Engineer: The target is a DUF3459 domain-containing protein from Mediterraneibacter: MKSAKRERKYRKRLDTILNFYKKLIQLRKKLPVIANGTIRFLDEESEGVIGYVRELEGTKLVVLCNLCEEENKVVWQSEWDSYELLLGNYSDGKVDGTLRPYECKVMRSI

The starting nanobody, numbered sequentially along its chain, is: QVQLVESGGGLVQAEGSLRLSCLVSGDEFRTYAVGWYRQAPGKQREFVARILSNGNIKYADSVRGRFTISKDNSKKTLYLQMGSLQPEDTAVYYCRLASIDDYWGQGTQVTVSS

Predicted complex (target, then binder):
């Protein structure tokens, strides 16, 4: 019972990452900042966290991804408190400095 | 597919009040930022108010203190309580859900007579 539940949870997380990537490709088609903006990688302490910022004409887009099955914290910037979540692979819309297992999110400056 | 339907617009005298509603189809209502924009004749659409996914609320300076945004997750409805209305608030008001597809309603007319 525990093994089947854990395997189902594991498969669900892998599907979530795939679906997030597919949606990120859609955002690239719709947002010039993703297609043509500059890119700057964030200096995160955890090797399992990838973060970067795209910027074009004053618009910033922040992408944060936890590639681990463990919870990780990001170096949160206070300006991100006002950003809009555009895409997230957890359905509750939580946006804070904690990334749950395999959590990925895209946020846009207002 | 997310659909947004605004209601509650109408004609009101200056200093009056109106309450706008926006019914949102789909679970995205709880996940993404929702807000109100408006467009007066001959002008570009402008931001009015929004509730971010973290719960933070933002208002345009021109409406701060007069308008109150709120939402009811169980009814999937976004609200805008507009008070102390002035003729310059006359516009078509649009409901927005800010996701990758950036959904908009068809708008509801608010007309403030002097």
């Amino acid at each position: 019972m525990k093994s089947a539940k854990r395997e189902r949870k594991y498969r669900k997380r892998l599907d979530t990452i795939l679906n997030f990537y597919k949606k990120l490709i859609q955002l690239r088609k719709k947002l010039p900042v993703i297609a043509n903006g500059t890119i700057r990688f964030l200096d995160e302490e955890s090797e399992g966290v990838i973060g970067y910022v795209r910027e074009l004409e004053g618009t910033k887009l922040v992408v944060l991804c936890n590639l681990c099955e463990e919870e990780n914290k990001v170096v949160w910037q206070s300006e991100w408190d006002s950003y809009e979540l555009l895409l997230g692979n957890y359905s509750d819309g939580k946006v804070d400095g904690t990334l749950r297992p395999y959590e990925c999110k895209v946020m846009r400056s207002i | 597919q997310v659909q947004l339907v605004e209601s509650g617009g109408g004609l009101v005298q200056a200093e009056g009040s109106l309450r706008l509603s926006c019914l949102v189809s789909g679970d995205e209502f709880r996940t993404y930022a929702v807000g109100w924009y408006r467009q007066a004749p001959g002008k570009q659409r402008e931001f009015v108010a929004r509730i971010l996914s973290n719960g933070n609320i933002k208002y345009a300076d021109s409406v701060r203190g007069r308008f109150t945004i709120s939402k009811d997750n169980s009814k999937k409805t976004l609200y805008l309580q507009m008070g102390s209305l002035q003729p310059e608030d006359t516009a078509v008001y649009y409901c927005r859900l800010a996701s990758i597809d950036d959904y908009w309603g068809q708008g509801t007319q608010v007309t403030v007579s002097s």

Analyst: All the structures and binding effects we discuss are computed predictions, not measurements.

Engineer: Take I100M, in the binder's CDR3. Is predicted binding stronger or weaker?

Analyst: Stronger. Isoleucine rests against the target's helical K23 and L27 and strand residue L87, with a backbone-to-backbone hydrogen bond to L86. Methionine keeps all but the L87 contact, and binder T31 picks up target G93. A flexible, unbranched side chain may suit this greasy patch, though the contacts don't clearly explain the gain. This mutant becomes the template, the best design so far, on which new mutations are made.

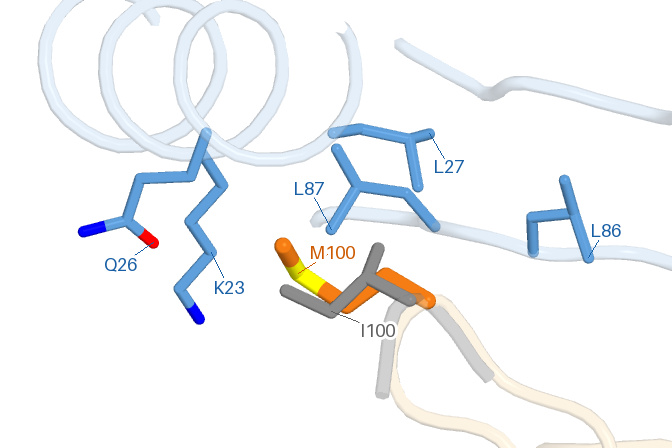
I100M beside target K23, L27, L86 and L87, with the old side chain gray, the new one orange and target residues blue. In every panel, a dashed line is a polar contact in that particular model; the description keeps to bonds found in a majority of the models.

Engineer: Which way, if any, do S99Y and Y103F together move binding?

Analyst: Upward, in the prediction. In CDR3, S99 only grazes target L85 and L86, whereas tyrosine reaches K23 and hydrogen-bonds to it. Position 103 makes no lasting contact either way. Binder Y32 gains a hydrogen bond to the target's G88 backbone, while binder L52 leaves S82 and E84. Y99 is the likelier contributor, but neither mutation appears alone. Both join the template.

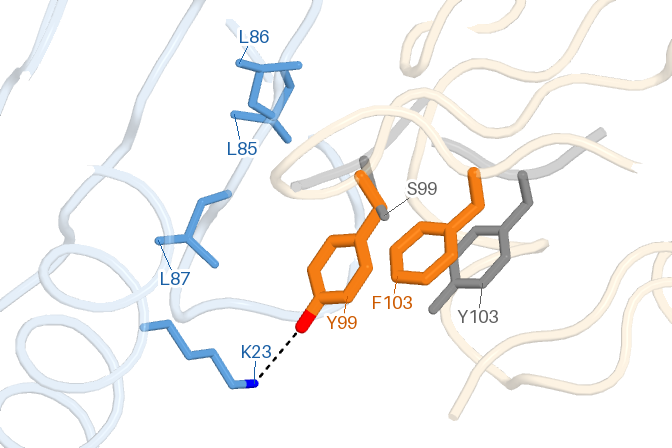
S99Y and Y103F, with target K23, L85, L86 and L87.

Engineer: Can I order Y32D with Y99W without worrying about losing binding?

Analyst: No, predicted binding drops sharply. Y32, in CDR1, lies across target L85, L86 and L87 and bonds to G88, while Y99 bonds to K23. The mutant has no reliable bound position. Putting a charge against leucines could be costly, as could losing the hydroxyl at 99, but I can't separate them.

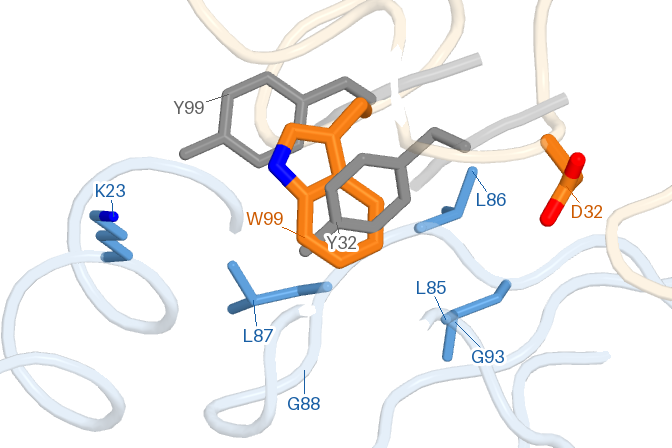
Y32D and Y99W laid onto the template's pose, near target K23 and L85 to G88.

Engineer: For R30N with R50K, is the word stronger or weaker?

Analyst: Stronger, as modelled, and both are carried forward. Binder position 30, in CDR1, has no steady contact before or after. In CDR2, lysine keeps arginine's salt bridge to target E84 but gives up its packing against E84 and I110. The positive charge survives, though the contacts don't show why the pair helps or which mutation matters.

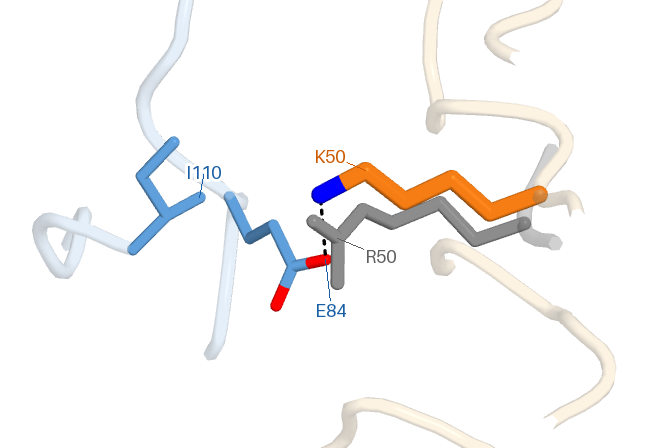
R50K beside target E84 and I110.

Engineer: What direction does binding take with Y32W alone?

Analyst: Steeply downward, by the prediction. Tyrosine's contacts with the target's leucine strand and G88 give way to no dependable pose at all. Tryptophan is aromatic too, so I infer that this site needs tyrosine's particular size, its hydroxyl, or both.

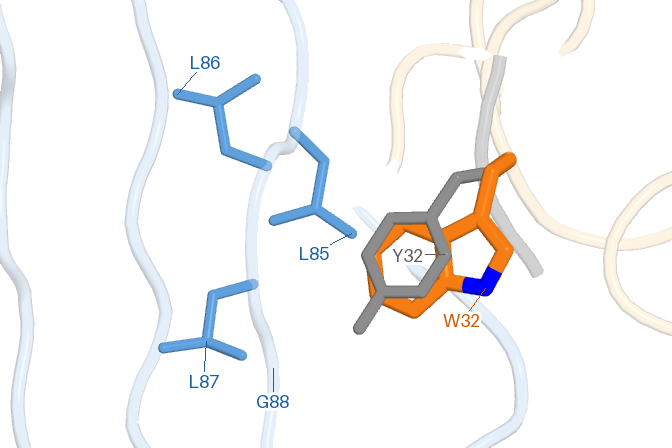
Y32W beside target L85, L86, L87 and G88.

Engineer: Could I order the reversal, M100I, and keep binding?

Analyst: No, binding is predicted to drop. Isoleucine retains target L27, L87 and the L86 backbone bond, but lacks methionine's contact with K23. It did touch K23 in the starting design, so that loss may be only part of the reason. Both comparisons favor methionine, which stays.

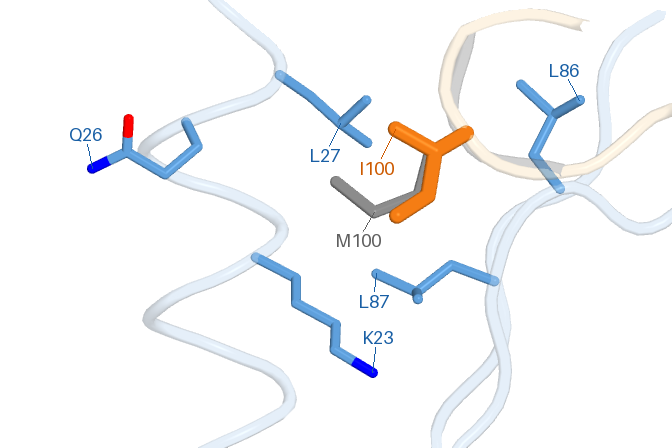
M100I beside target K23, L27, L86 and L87.

Engineer: Does Y32V with M100L come out stronger or weaker?

Analyst: Much weaker, as computed. The template's Y32 and M100 both touch target L86 and L87, and with both replaced no convincing complex forms. Valine lacks the ring and hydroxyl, which may be enough, so leucine at 100 can't be judged separately.

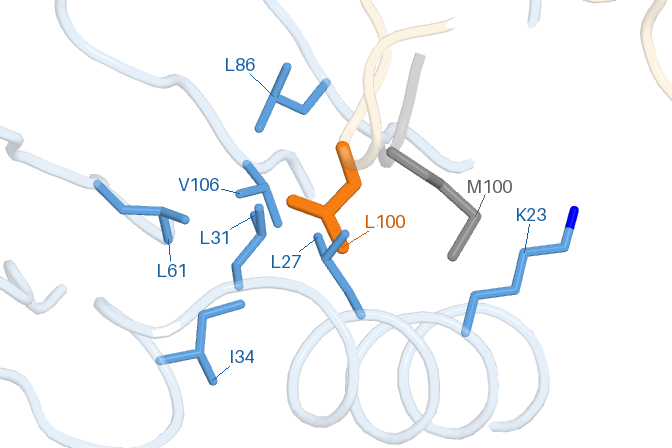
M100L laid onto the template's pose, near target K23, L27, L31 and L86.

Engineer: Where does K50Y send binding?

Analyst: Far downward, in the model. Lysine's salt bridge with target E84 disappears, and tyrosine merely brushes E84 and I110. Binder S53 loses its hold on L85 and G93, and binder D102 ends up near E84, acid beside acid. Since arginine and lysine both pair with E84, position 50 appears to need a positive charge.

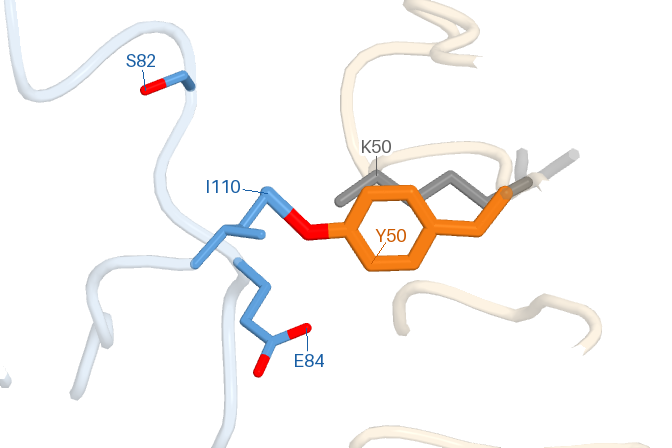
K50Y beside target S82, E84 and I110.

Engineer: Is T31F with A98S safe to order?

Analyst: No, expect a large loss of binding. T31, in CDR1, touches S91 in a target loop and hydrogen-bonds to its backbone. Phenylalanine leans on S91 and D92 without that bond. In CDR3, position 98 only skims target E84 to L86 as either residue. I suspect the missing bond, though the serine could contribute.

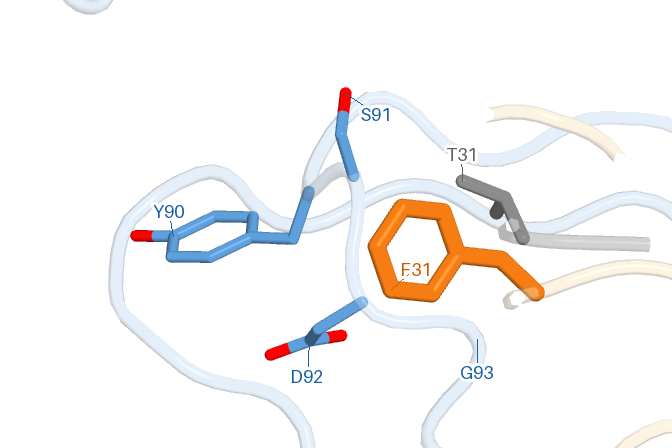
T31F beside target Y90, S91, D92 and G93.

Engineer: Stronger or weaker for Y32S?

Analyst: Predicted to be far weaker. No trustworthy pose remains. Serine has a hydroxyl, but is presumably too short to cover the target's leucines or reach G88 as tyrosine does.

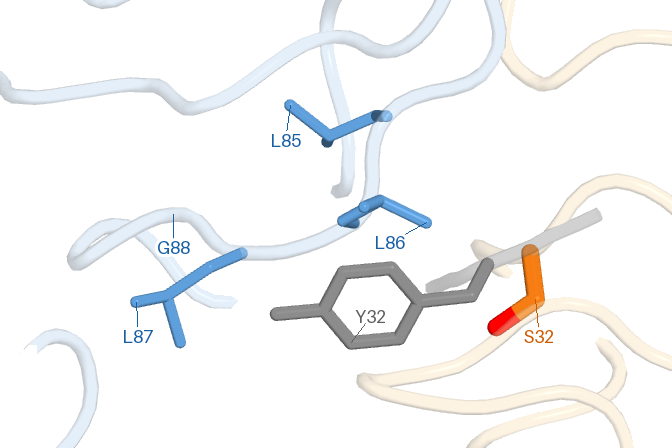
Y32S beside target L85, L86, L87 and G88.

Engineer: Does A33Y shift binding in either direction?

Analyst: Sharply downward, according to the prediction. This CDR1 alanine hardly touches target E84, and with tyrosine the binder finds no settled placement. There is probably no room for a ring so close to the strand.

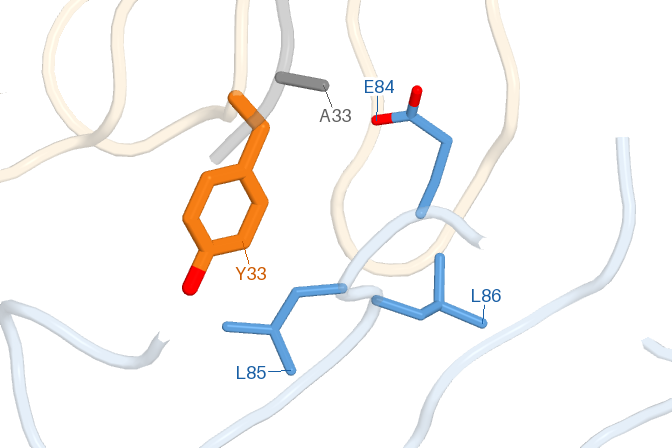
A33Y beside target E84, L85 and L86.

Engineer: Can I order Y32W with R96Q and count on binding?

Analyst: No, modelled binding falls heavily, and the pose becomes uncertain. Besides changing Y32, this removes the salt bridge from CDR3's R96 to target E84. Y32W is already that damaging alone, so we learn little about glutamine.

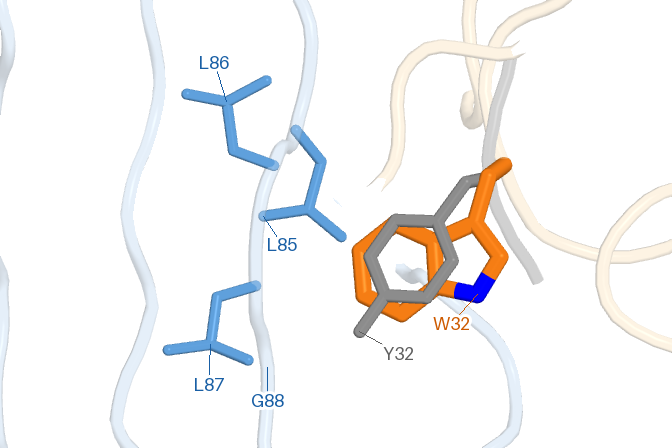
Y32W beside target L85 to G88.

Engineer: Which fits S53R with D101A, stronger or weaker?

Analyst: Weaker, by a wide predicted margin. In CDR2, arginine keeps serine's L85 contact and hydrogen bond to the G93 backbone, but packs against target V95 instead of G93. In CDR3, D101 lies against target K30, whereas alanine touches L31. Binder D102 also comes near E84. Losing an acid beside a lysine and bringing like charges together could both hurt, but neither mutation is isolated.

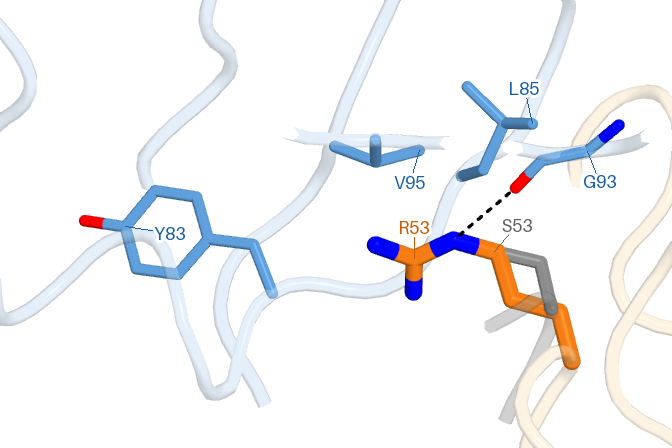
S53R beside target Y83, L85, G93 and V95.

Engineer: Which way does T31D move binding?

Analyst: Downward, as computed. Aspartate touches target S91 and D92 but loses threonine's hydrogen bond to the S91 backbone. Phenylalanine loses it too, which suggests that the bond matters more than extra contact with this loop.

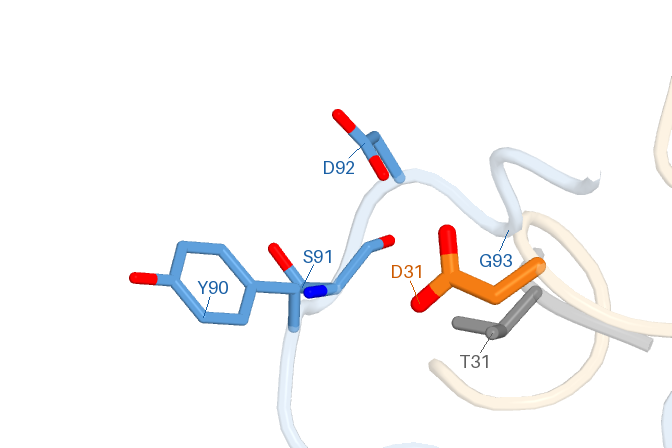
T31D beside target Y90, S91, D92 and G93.

Engineer: Can I order S53N without giving up binding?

Analyst: Yes, predicted binding holds about steady. Asparagine keeps the L85 contact and G93 hydrogen bond, trading packing on G93 for a bond to the target's L85 backbone. Either small polar residue seems to serve, and the template keeps serine.

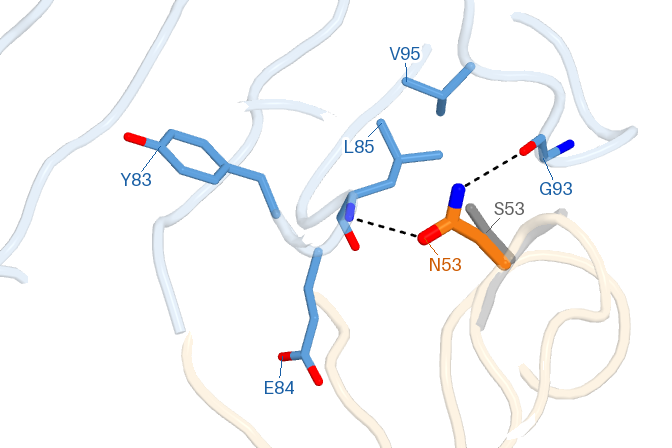
S53N beside target E84, L85, G93 and V95.

Engineer: Is A98P stronger or weaker?

Analyst: Neither; the predictions are about equal. Alanine lightly brushes target E84 to L86, while proline sits against E84. The CDR3 loop apparently tolerates the rigid ring without profiting from it, so alanine stays.

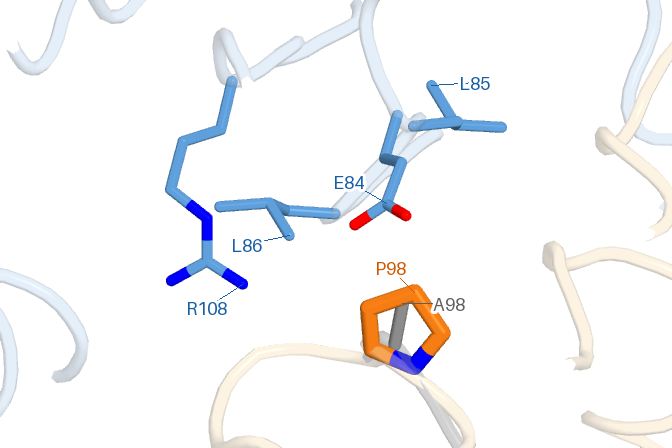
A98P beside target E84, L85, L86 and R108.

Engineer: In what direction does R96S take binding?

Analyst: A long way down, in the model. Arginine forms a salt bridge with target E84 despite sitting near the positive R108, and serine leaves no credible pose. The bridge seems worth more than any repulsion, and K50 alone apparently can't compensate.

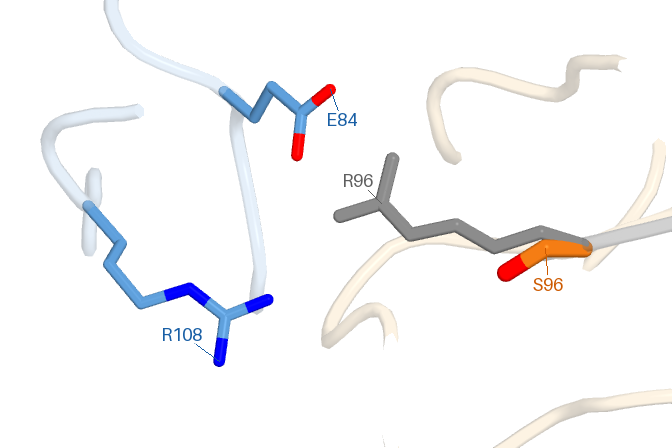
R96S laid onto the template's pose, beside target E84 and R108.

Engineer: Could I order S53K with Y99W without risking binding?

Analyst: No, binding is expected to fall steeply. The template's S53 bonds to target G93 and its Y99 to K23, but the mutant can't be placed with confidence. Long, positive residues at 53 and tryptophan at 99 appear only in paired mutations, so each is suspect without being singled out.

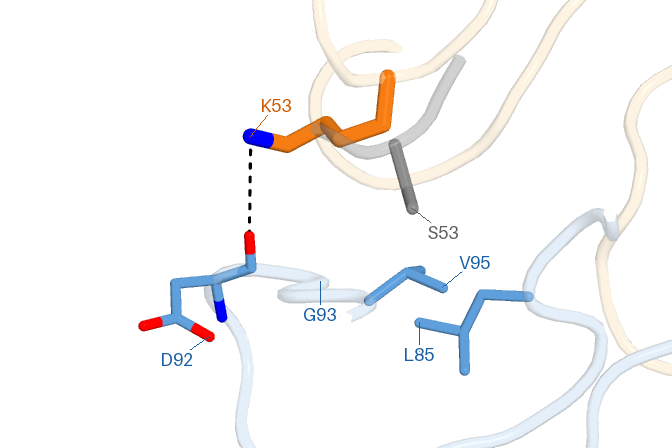
S53K beside target L85, D92, G93 and V95.

Engineer: And D102E, stronger or weaker?

Analyst: Stronger, by the prediction, and it joins the template. This CDR3 aspartate pairs with target R108, whereas the longer glutamate forms a salt bridge with K30. Binder D101 leaves K30 and pairs with R108, and M100 gains a backbone hydrogen bond to K30. Binder S53 loses its L85 contact and G93 bond. The extra reach plausibly lets both acids find a positive partner.

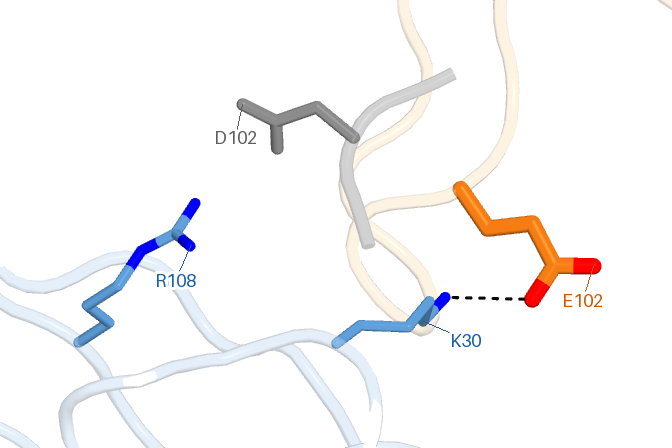
D102E beside target K30 and R108.

Engineer: Which design is best overall?

Analyst: The one combining R30N, R50K, S99Y, I100M, D102E and Y103F. It has a confidently modelled interface and is predicted to bind far better than the start: QVQLVESGGGLVQAEGSLRLSCLVSGDEFNTYAVGWYRQAPGKQREFVAKILSNGNIKYADSVRGRFTISKDNSKKTLYLQMGSLQPEDTAVYYCRLAYMDEFWGQGTQVTVSS

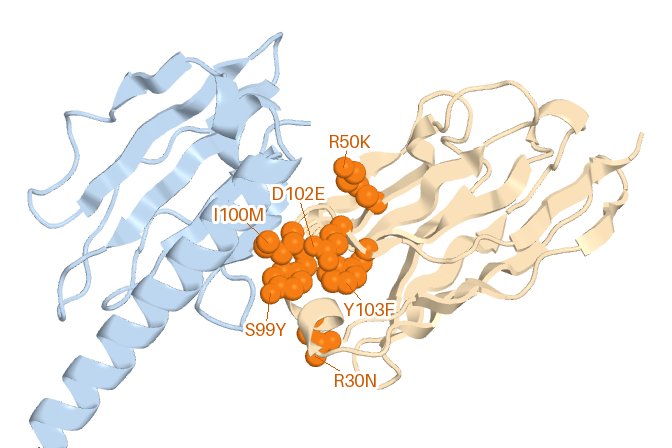
The final complex, with the target pale blue, the binder pale orange and side chains that differ from the start as orange spheres.

Engineer: So what does this target want from a binder?

Analyst: The predictions favor a close fit along its E84 to G88 strand. That means tyrosine at binder position 32, covering the leucines and bonding to G88, and positive residues at 50 and 96 for E84. Toward the target's helix, they favor methionine at 100 against K23 and L27, probably tyrosine at 99 for K23, and acids at 101 and 102 for R108 and K30. Threonine at 31 secures the S91 loop. Serine or asparagine suits 53, and alanine or proline suits 98.

They argue against replacing Y32, even with another aromatic, removing either positive partner of E84, putting a bulky ring at 33, or giving up the hydrogen bond at 31.